A phenylalanine on a loop of the target lay against the face of the binder's sheet, beside a target strand that paired with the sheet's edge. The target was a spike base protein of the RCAP_Rcc01079 family, possibly a single domain of it, and the binder was a 94-residue minibinder. All structures and outcomes here were predicted by computation, and none was tested experimentally.

Target sequence: MAVGDLTHQPAYQDRVTLFPSHAEVVTPSDAQDFESPVGIMAGGAGDVTAVPALSPGAAAVTVTLEAGQFVPFLCRRVNATGTTATNIVAVW

Starting binder sequence: SKFEGYVSDGAFLYERQIGDLLYTITVPIFIHPKTGEVKLLMTMFIFDKNYNLIEKETLSDEEQLEVMEFIVKKFPDNEKIKEVYEIVKKKVNN

Co-folded model of the target and the binder:
């Protein structure tokens, strides 16, 4: 089971990122970066195409989310192109 | 939806590199402002080094407990992680 791989394999490195309870609705933009990296949640199900914050020059990554699921990386921007999820919320 | 009336109470993201794969656990936290009821949604993502998705799994309560027992030991001074761990323990035991 994939959870057993997570908890029983030797670790190379671990990171925890915490997001406080500040929340704001996001309008996806192909051009506008957030002032600081944020967490991104999809209120409505769909694809989120977002630029990871911790990989300089990183291309946007598309993840398919169910309602309430969180993008699994810290985000610099949520692109309009390739994003079909609704009620997208930045959390920081 | 099961989150109707709930608002965000924060989240955390746990990442672990295992070989060439990146394992990521997302834990958004929701609270109902009128009742104080708390809900969690814990999802594991596995990516390769190019961010191609290998696997996505919404975790069962028992899987959430296994993960939180592991994470809380790694970050024993983190208050949010301890809070989530206690919530998950109560779900499994009730």
């Amino acid at each position: 089971m994939a959870v057993g791989d997570l908890t029983h394999q030797p670790a190379y490195q671990d990171r925890v990122t915490l997001f406080p309870s500040h929340a704001e609705v996001v309008t996806p933009s192909d051009a506008q970066d957030f002032e600081s990296p944020v967490g991104i949640m999809a209120g409505g199900a769909g694809d989120v195409t977002a630029v990871p914050a911790l990989s300089p020059g990183a291309a946007a990554v598309t993840v398919t989310l169910e309602a309430g699921q969180f993008v699994p990386f810290l985000c610099r921007r949520v692109n309009a192109t390739g994003t079909t999820a609704t009620n997208i919320v930045a959390v920081w | 939806s099961k989150f109707e009336g709930y608002v965000s109470d924060g989240a955390f993201l746990y990442e672990r590199q295992i070989g060439d794969l990146l394992y990521t656990i997302t834990v958004p936290i929701f609270i109902h402002p009128k009742t104080g009821e708390v809900k969690l949604l814990m999802t594991m993502f596995i990516f390769d080094k190019n961010y191609n998705l290998i696997e996505k799994e919404t975790l069962s309560d028992e899987e959430q407990l296994e993960v939180m027992e592991f994470i809380v030991k790694k970050f024993p001074d983190n208050e949010k992680i301890k809070e989530v761990y206690e919530i998950v323990k109560k779900k499994v035991n009730n």

Each design was made from, and compared with, the best one so far, called the template. All mutations were in the binder.

The first design put phenylalanine in place of Ser8, on the first strand, and ranked higher. Serine had only grazed the target's Ser21 and Val91, whereas the ring rested on both and reached the target's Phe70. It probably covered nonpolar surface that serine had left exposed. This design became the template.

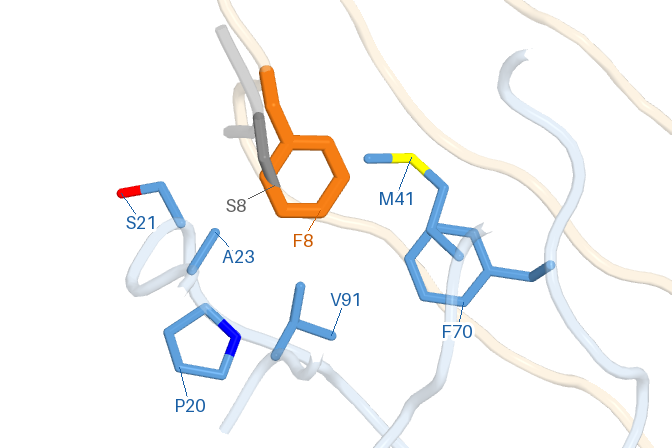
Phenylalanine (orange) in place of Ser8 (gray), with target residues including Ser21, Phe70 and Val91 in blue. Each close-up shows one of several predicted models, with close polar atoms joined by dashes; the text goes by what most predictions agree on, which may be fewer bonds.

Tryptophan in place of Phe45, on the third strand, left predicted affinity about the same. The larger ring kept the target's Leu65 and Pro72 and added Val63, but phenylalanine apparently covered this hydrophobic patch well enough, and it stayed.

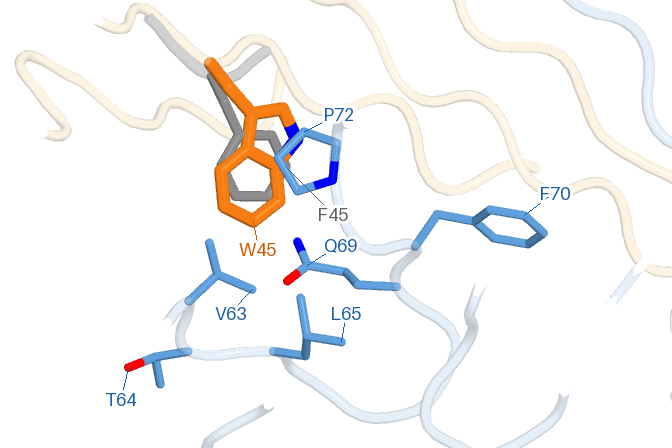
Tryptophan in place of Phe45, with target Val63, Leu65 and Pro72.

Alanine in place of Gly10, together with tryptophan in place of the binder's Phe70, ranked lower and was dropped. On the first strand, glycine had brushed the target's Phe19, Pro20 and Ser21, while alanine brushed only Phe19. On the first helix, either ring lay against the target's Thr7. These small differences did not reveal which mutation was responsible.

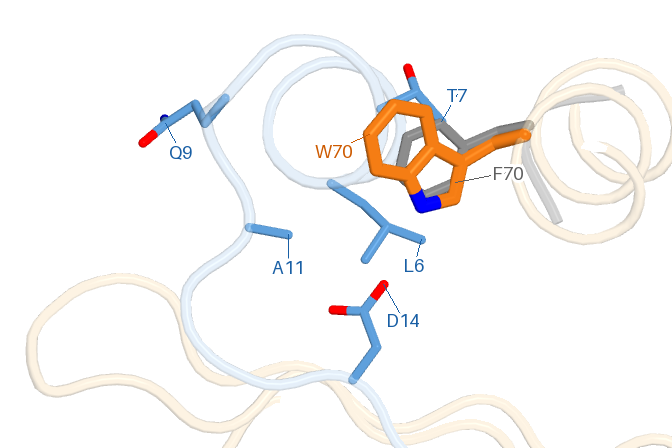
Tryptophan in place of binder Phe70, with target Leu6, Thr7 and Ala11.

A design with valine in place of Phe8 and alanine in place of Glu55 ranked level with the template, which was kept. Valine lost the target's Ser21, which bonded to binder Asp9 instead, but still met target Phe70 and Val91. Alanine, on the fourth strand, gave up a faint contact with target Ala2. A smaller hydrophobic residue thus seemed adequate at position 8.

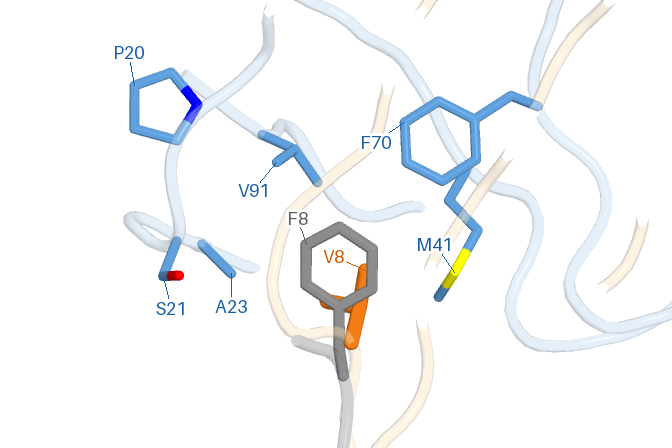
Valine in place of Phe8, with target Ser21, Phe70 and Val91.

Asparagine in place of Lys56, on the fourth strand, was expected neither to help nor to hurt. Lysine had hydrogen-bonded to the target's Gln69 and the backbone of Thr64, while the shorter asparagine made no lasting contact. Those bonds may have been worth little in competition with water. Lysine was retained.

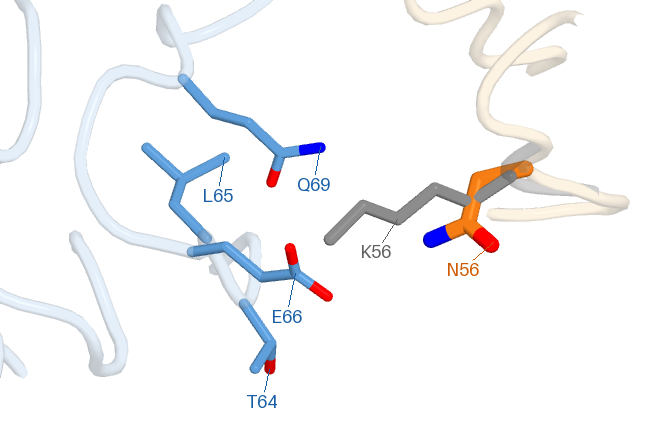
Asparagine in place of Lys56, with target Thr64 and Gln69.

With tyrosine in place of Ile25, on the second strand, the ranking hardly moved. Packing against the target's Leu6 gave way to a hydrogen bond with the backbone of its Val3, and binder Arg16 changed backbone partners. Gains and losses may have cancelled, and the template kept isoleucine.

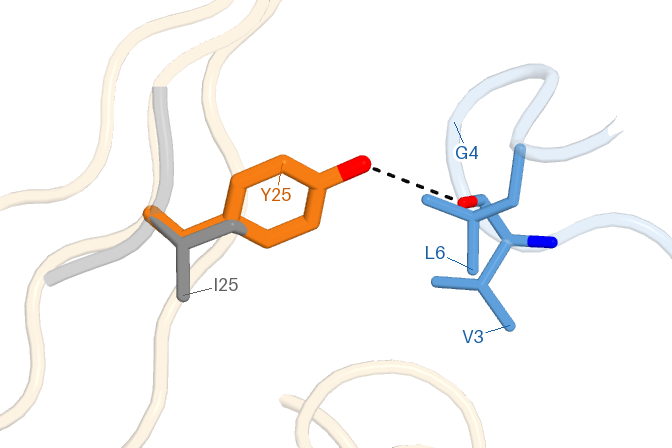
Tyrosine in place of Ile25, with target Val3, Gly4 and Leu6.

Arginine in place of Lys74, on the first helix, increased predicted affinity. Both residues formed a salt bridge with the target's Asp14, but arginine leaned on target Ala11 where lysine had leaned on Asp14 itself. Its broad guanidinium group plausibly let it hold the charge pair while reaching the neighboring loop. The mutation was carried forward.

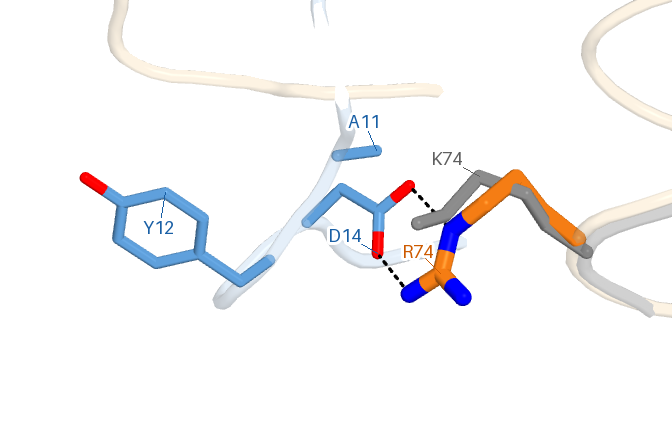
Arginine in place of Lys74, with target Ala11, Tyr12 and Asp14.

Leucine in place of Ile54, on the fourth strand, made no real difference to the ranking. Neither side chain engaged the target consistently, and the template stood.

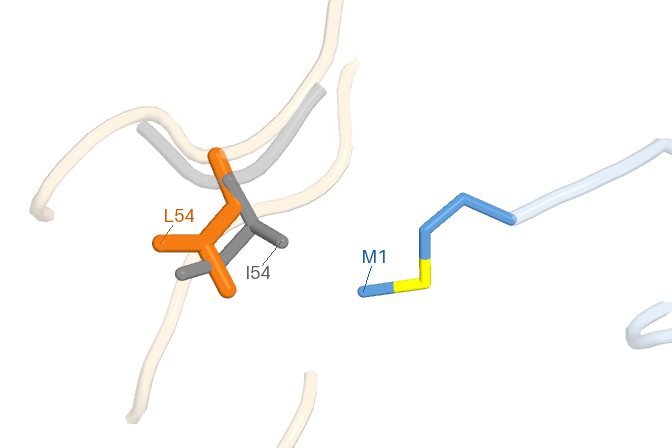
Leucine in place of Ile54, with target Met1.

The next design combined isoleucine in place of Phe12 with tryptophan in place of Tyr23, and it ranked higher. On the first strand, isoleucine kept the target's Leu18 but let go of Val16. On the second, tryptophan lost tyrosine's hydrogen bond to target Asp5, still lay against Asp5 and Leu6, and extended to Met1 and Ala2. Wider coverage of the target's N-terminus may have contributed, although neither mutation was tried alone. Both entered the template.

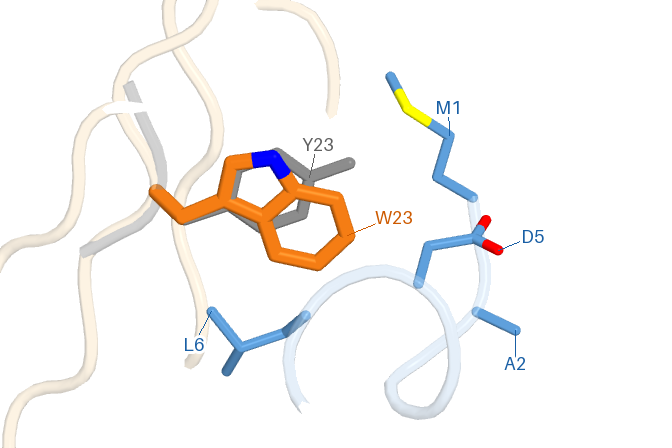
Tryptophan in place of Tyr23, with target Met1, Ala2, Asp5 and Leu6.

Glutamate in place of Leu13, on the first strand, sharply decreased predicted affinity. Leucine had nestled among the target's Thr17, Phe19, Pro72 and Phe73. Glutamate preserved the backbone pairing with Thr17 but lost the side-chain packing against Thr17 and Phe73. Burying a charge in this largely nonpolar pocket was the likely cost, and leucine stayed.

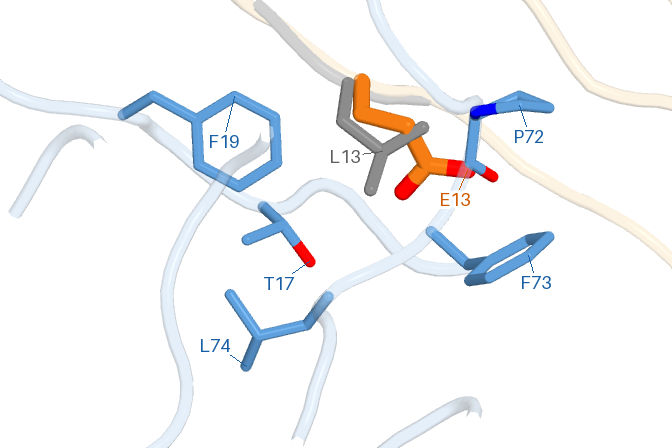
Glutamate in place of Leu13, with target Thr17, Phe19, Pro72 and Phe73.

Lysine in place of Arg16, farther along that strand, ranked about equally and was not adopted. It reproduced arginine's hydrogen bonds to the target backbone at Leu6, Gln9 and Pro10, though it no longer packed against Gln9 or Ala11. Another long, positive donor appeared to serve this loop just as well.

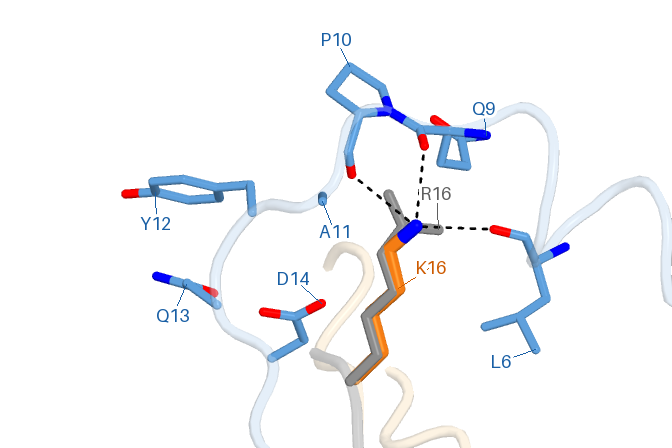
Lysine in place of Arg16, with target Leu6, Gln9, Pro10 and Asp14.

Histidine in place of Arg16, paired with tyrosine in place of Trp23, left predicted affinity essentially unchanged. Of the bonds to the target backbone, histidine kept only that to Pro10, and tyrosine relinquished the target's Met1 and Ala2. This cast doubt on tryptophan's reach as the source of the earlier gain, although histidine could have masked a loss. Neither mutation was kept.

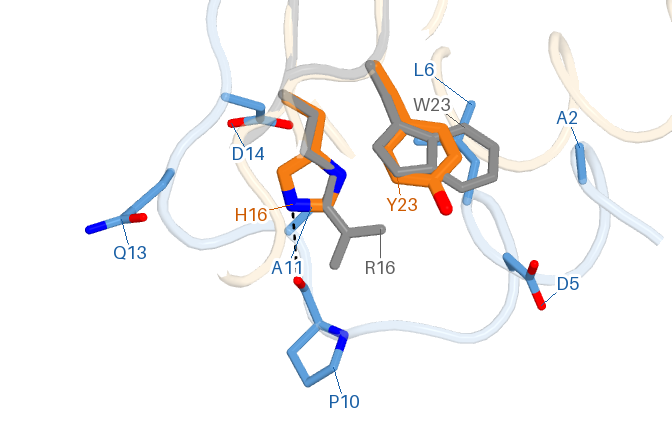
Histidine in place of Arg16 and tyrosine in place of Trp23, with target Asp5, Leu6, Pro10 and Asp14.

Glycine in place of the binder's Glu66, on the first helix, ranked alongside the template without replacing it. Glutamate had touched the target's Val3 and hydrogen-bonded to Thr7. Glycine did neither, which suggested that these contacts were dispensable.

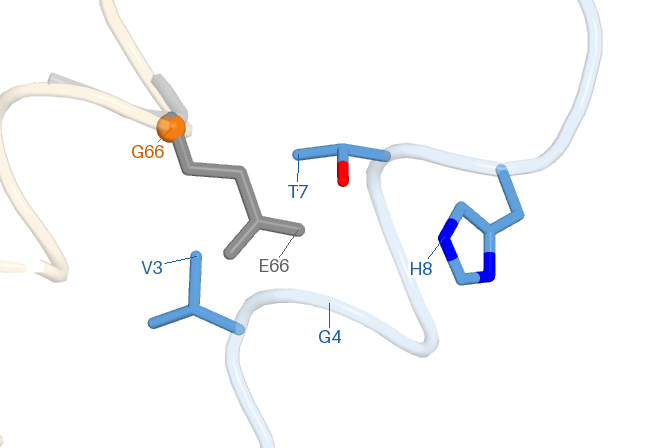
Glycine in place of binder Glu66, with target Val3 and Thr7.

A design carrying lysine in place of Ile25 and isoleucine in place of the binder's Phe70 ranked far lower and was discarded. The original residues had met the target's Leu6 and its Thr7 and Ala11, respectively. The variant could not be placed reliably on the target, so its contacts were unknown. A charge beside Leu6, the loss of the aromatic ring, or both could have been responsible.

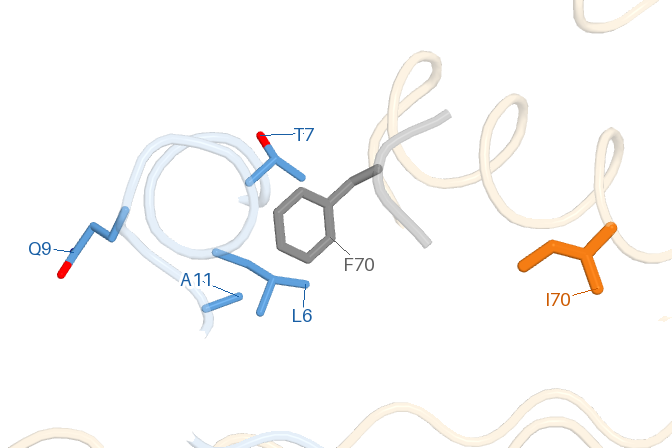
Isoleucine in place of binder Phe70, laid onto the template's pose, with target Leu6, Thr7 and Ala11.

Glutamate in place of the binder's Ala11, on the first strand, was expected to hurt greatly. Like alanine, it paired with the backbone of target Phe19 and lay against target Phe19 and Phe70, so its own contacts did not explain the drop. A larger, charged group was probably ill suited to a space beside aromatic rings. Alanine remained.

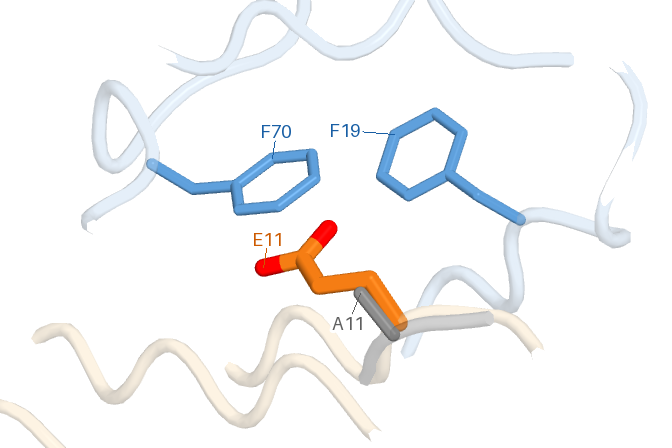
Glutamate in place of binder Ala11, with target Phe19 and Phe70.

With leucine in place of Phe8, predicted affinity held steady. Leucine lost the target's Ser21 but still covered its Met41, Phe70 and Val91. As with valine, nonpolar character seemed to matter more than a ring. The template was unchanged.

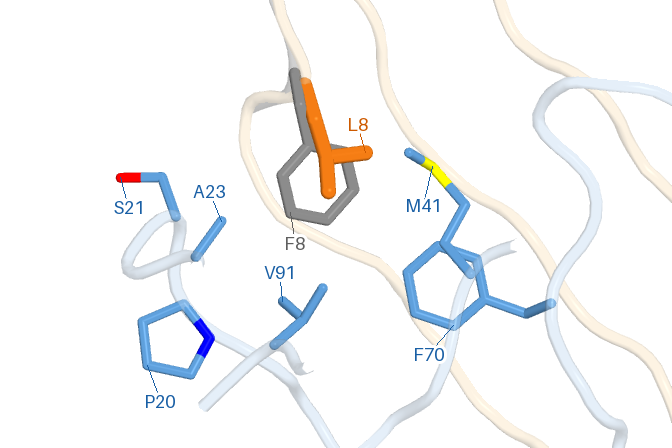
Leucine in place of Phe8, with target Met41, Phe70 and Val91.

Serine in place of Thr26, on the second strand, ranked far lower. Threonine had fitted against the target's Phe70 and Pro72, whereas serine only skimmed Phe70. The missing methyl group probably supplied close packing, and threonine's branching may also have steadied the strand. Threonine was kept.

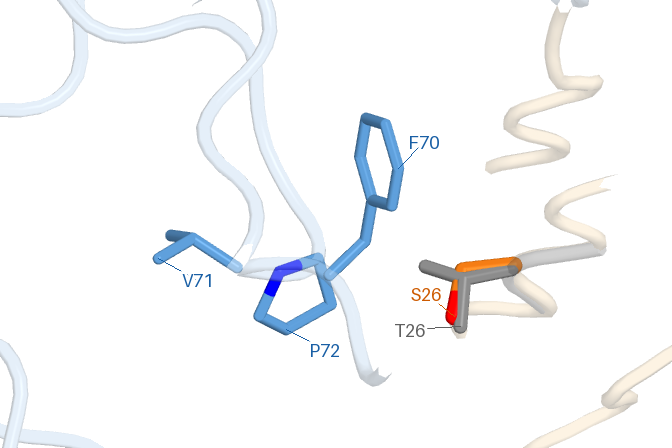
Serine in place of Thr26, with target Phe70, Val71 and Pro72.

The best design overall carried phenylalanine in place of Ser8, isoleucine in place of Phe12, tryptophan in place of Tyr23 and arginine in place of Lys74. It ranked far higher than the starting binder, and its interface was predicted with confidence.

Final binder sequence: SKFEGYVFDGAILYERQIGDLLWTITVPIFIHPKTGEVKLLMTMFIFDKNYNLIEKETLSDEEQLEVMEFIVKRFPDNEKIKEVYEIVKKKVNN

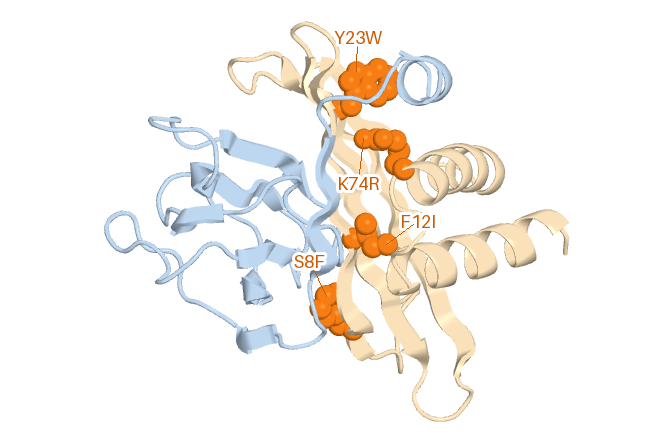
The final complex, with the target in pale blue, the binder in pale orange and the side chains that differ from the start as orange spheres.

Taken together, the predictions favored a binder whose first strand paired, through positions 11, 13, 15 and 17, with the target backbone from Phe19 to Gln13, and whose sheet covered the nonpolar surface around target Phe19, Phe70 and Pro72. On the binder, they preferred a small alanine at 11, a hydrophobic leucine at 13, a branched threonine at 26 and a nonpolar residue at 8, where phenylalanine, leucine and valine all served. Arginine was favored over lysine at 74, opposite target Asp14. Binder Ile12 and Trp23 were favored as a pair, with their separate contributions unresolved.

The polar contacts at binder positions 16, 56 and 66 looked more forgiving, and extra bulk at 45 brought no predicted benefit. Both designs that replaced the binder's Phe70 ranked lower, but each carried another mutation, so keeping it, along with Gly10 and an uncharged residue at 25, was only the cautious reading. The predictions argued most clearly against putting a negative charge at binder position 11 or 13 and against trimming Thr26 to serine.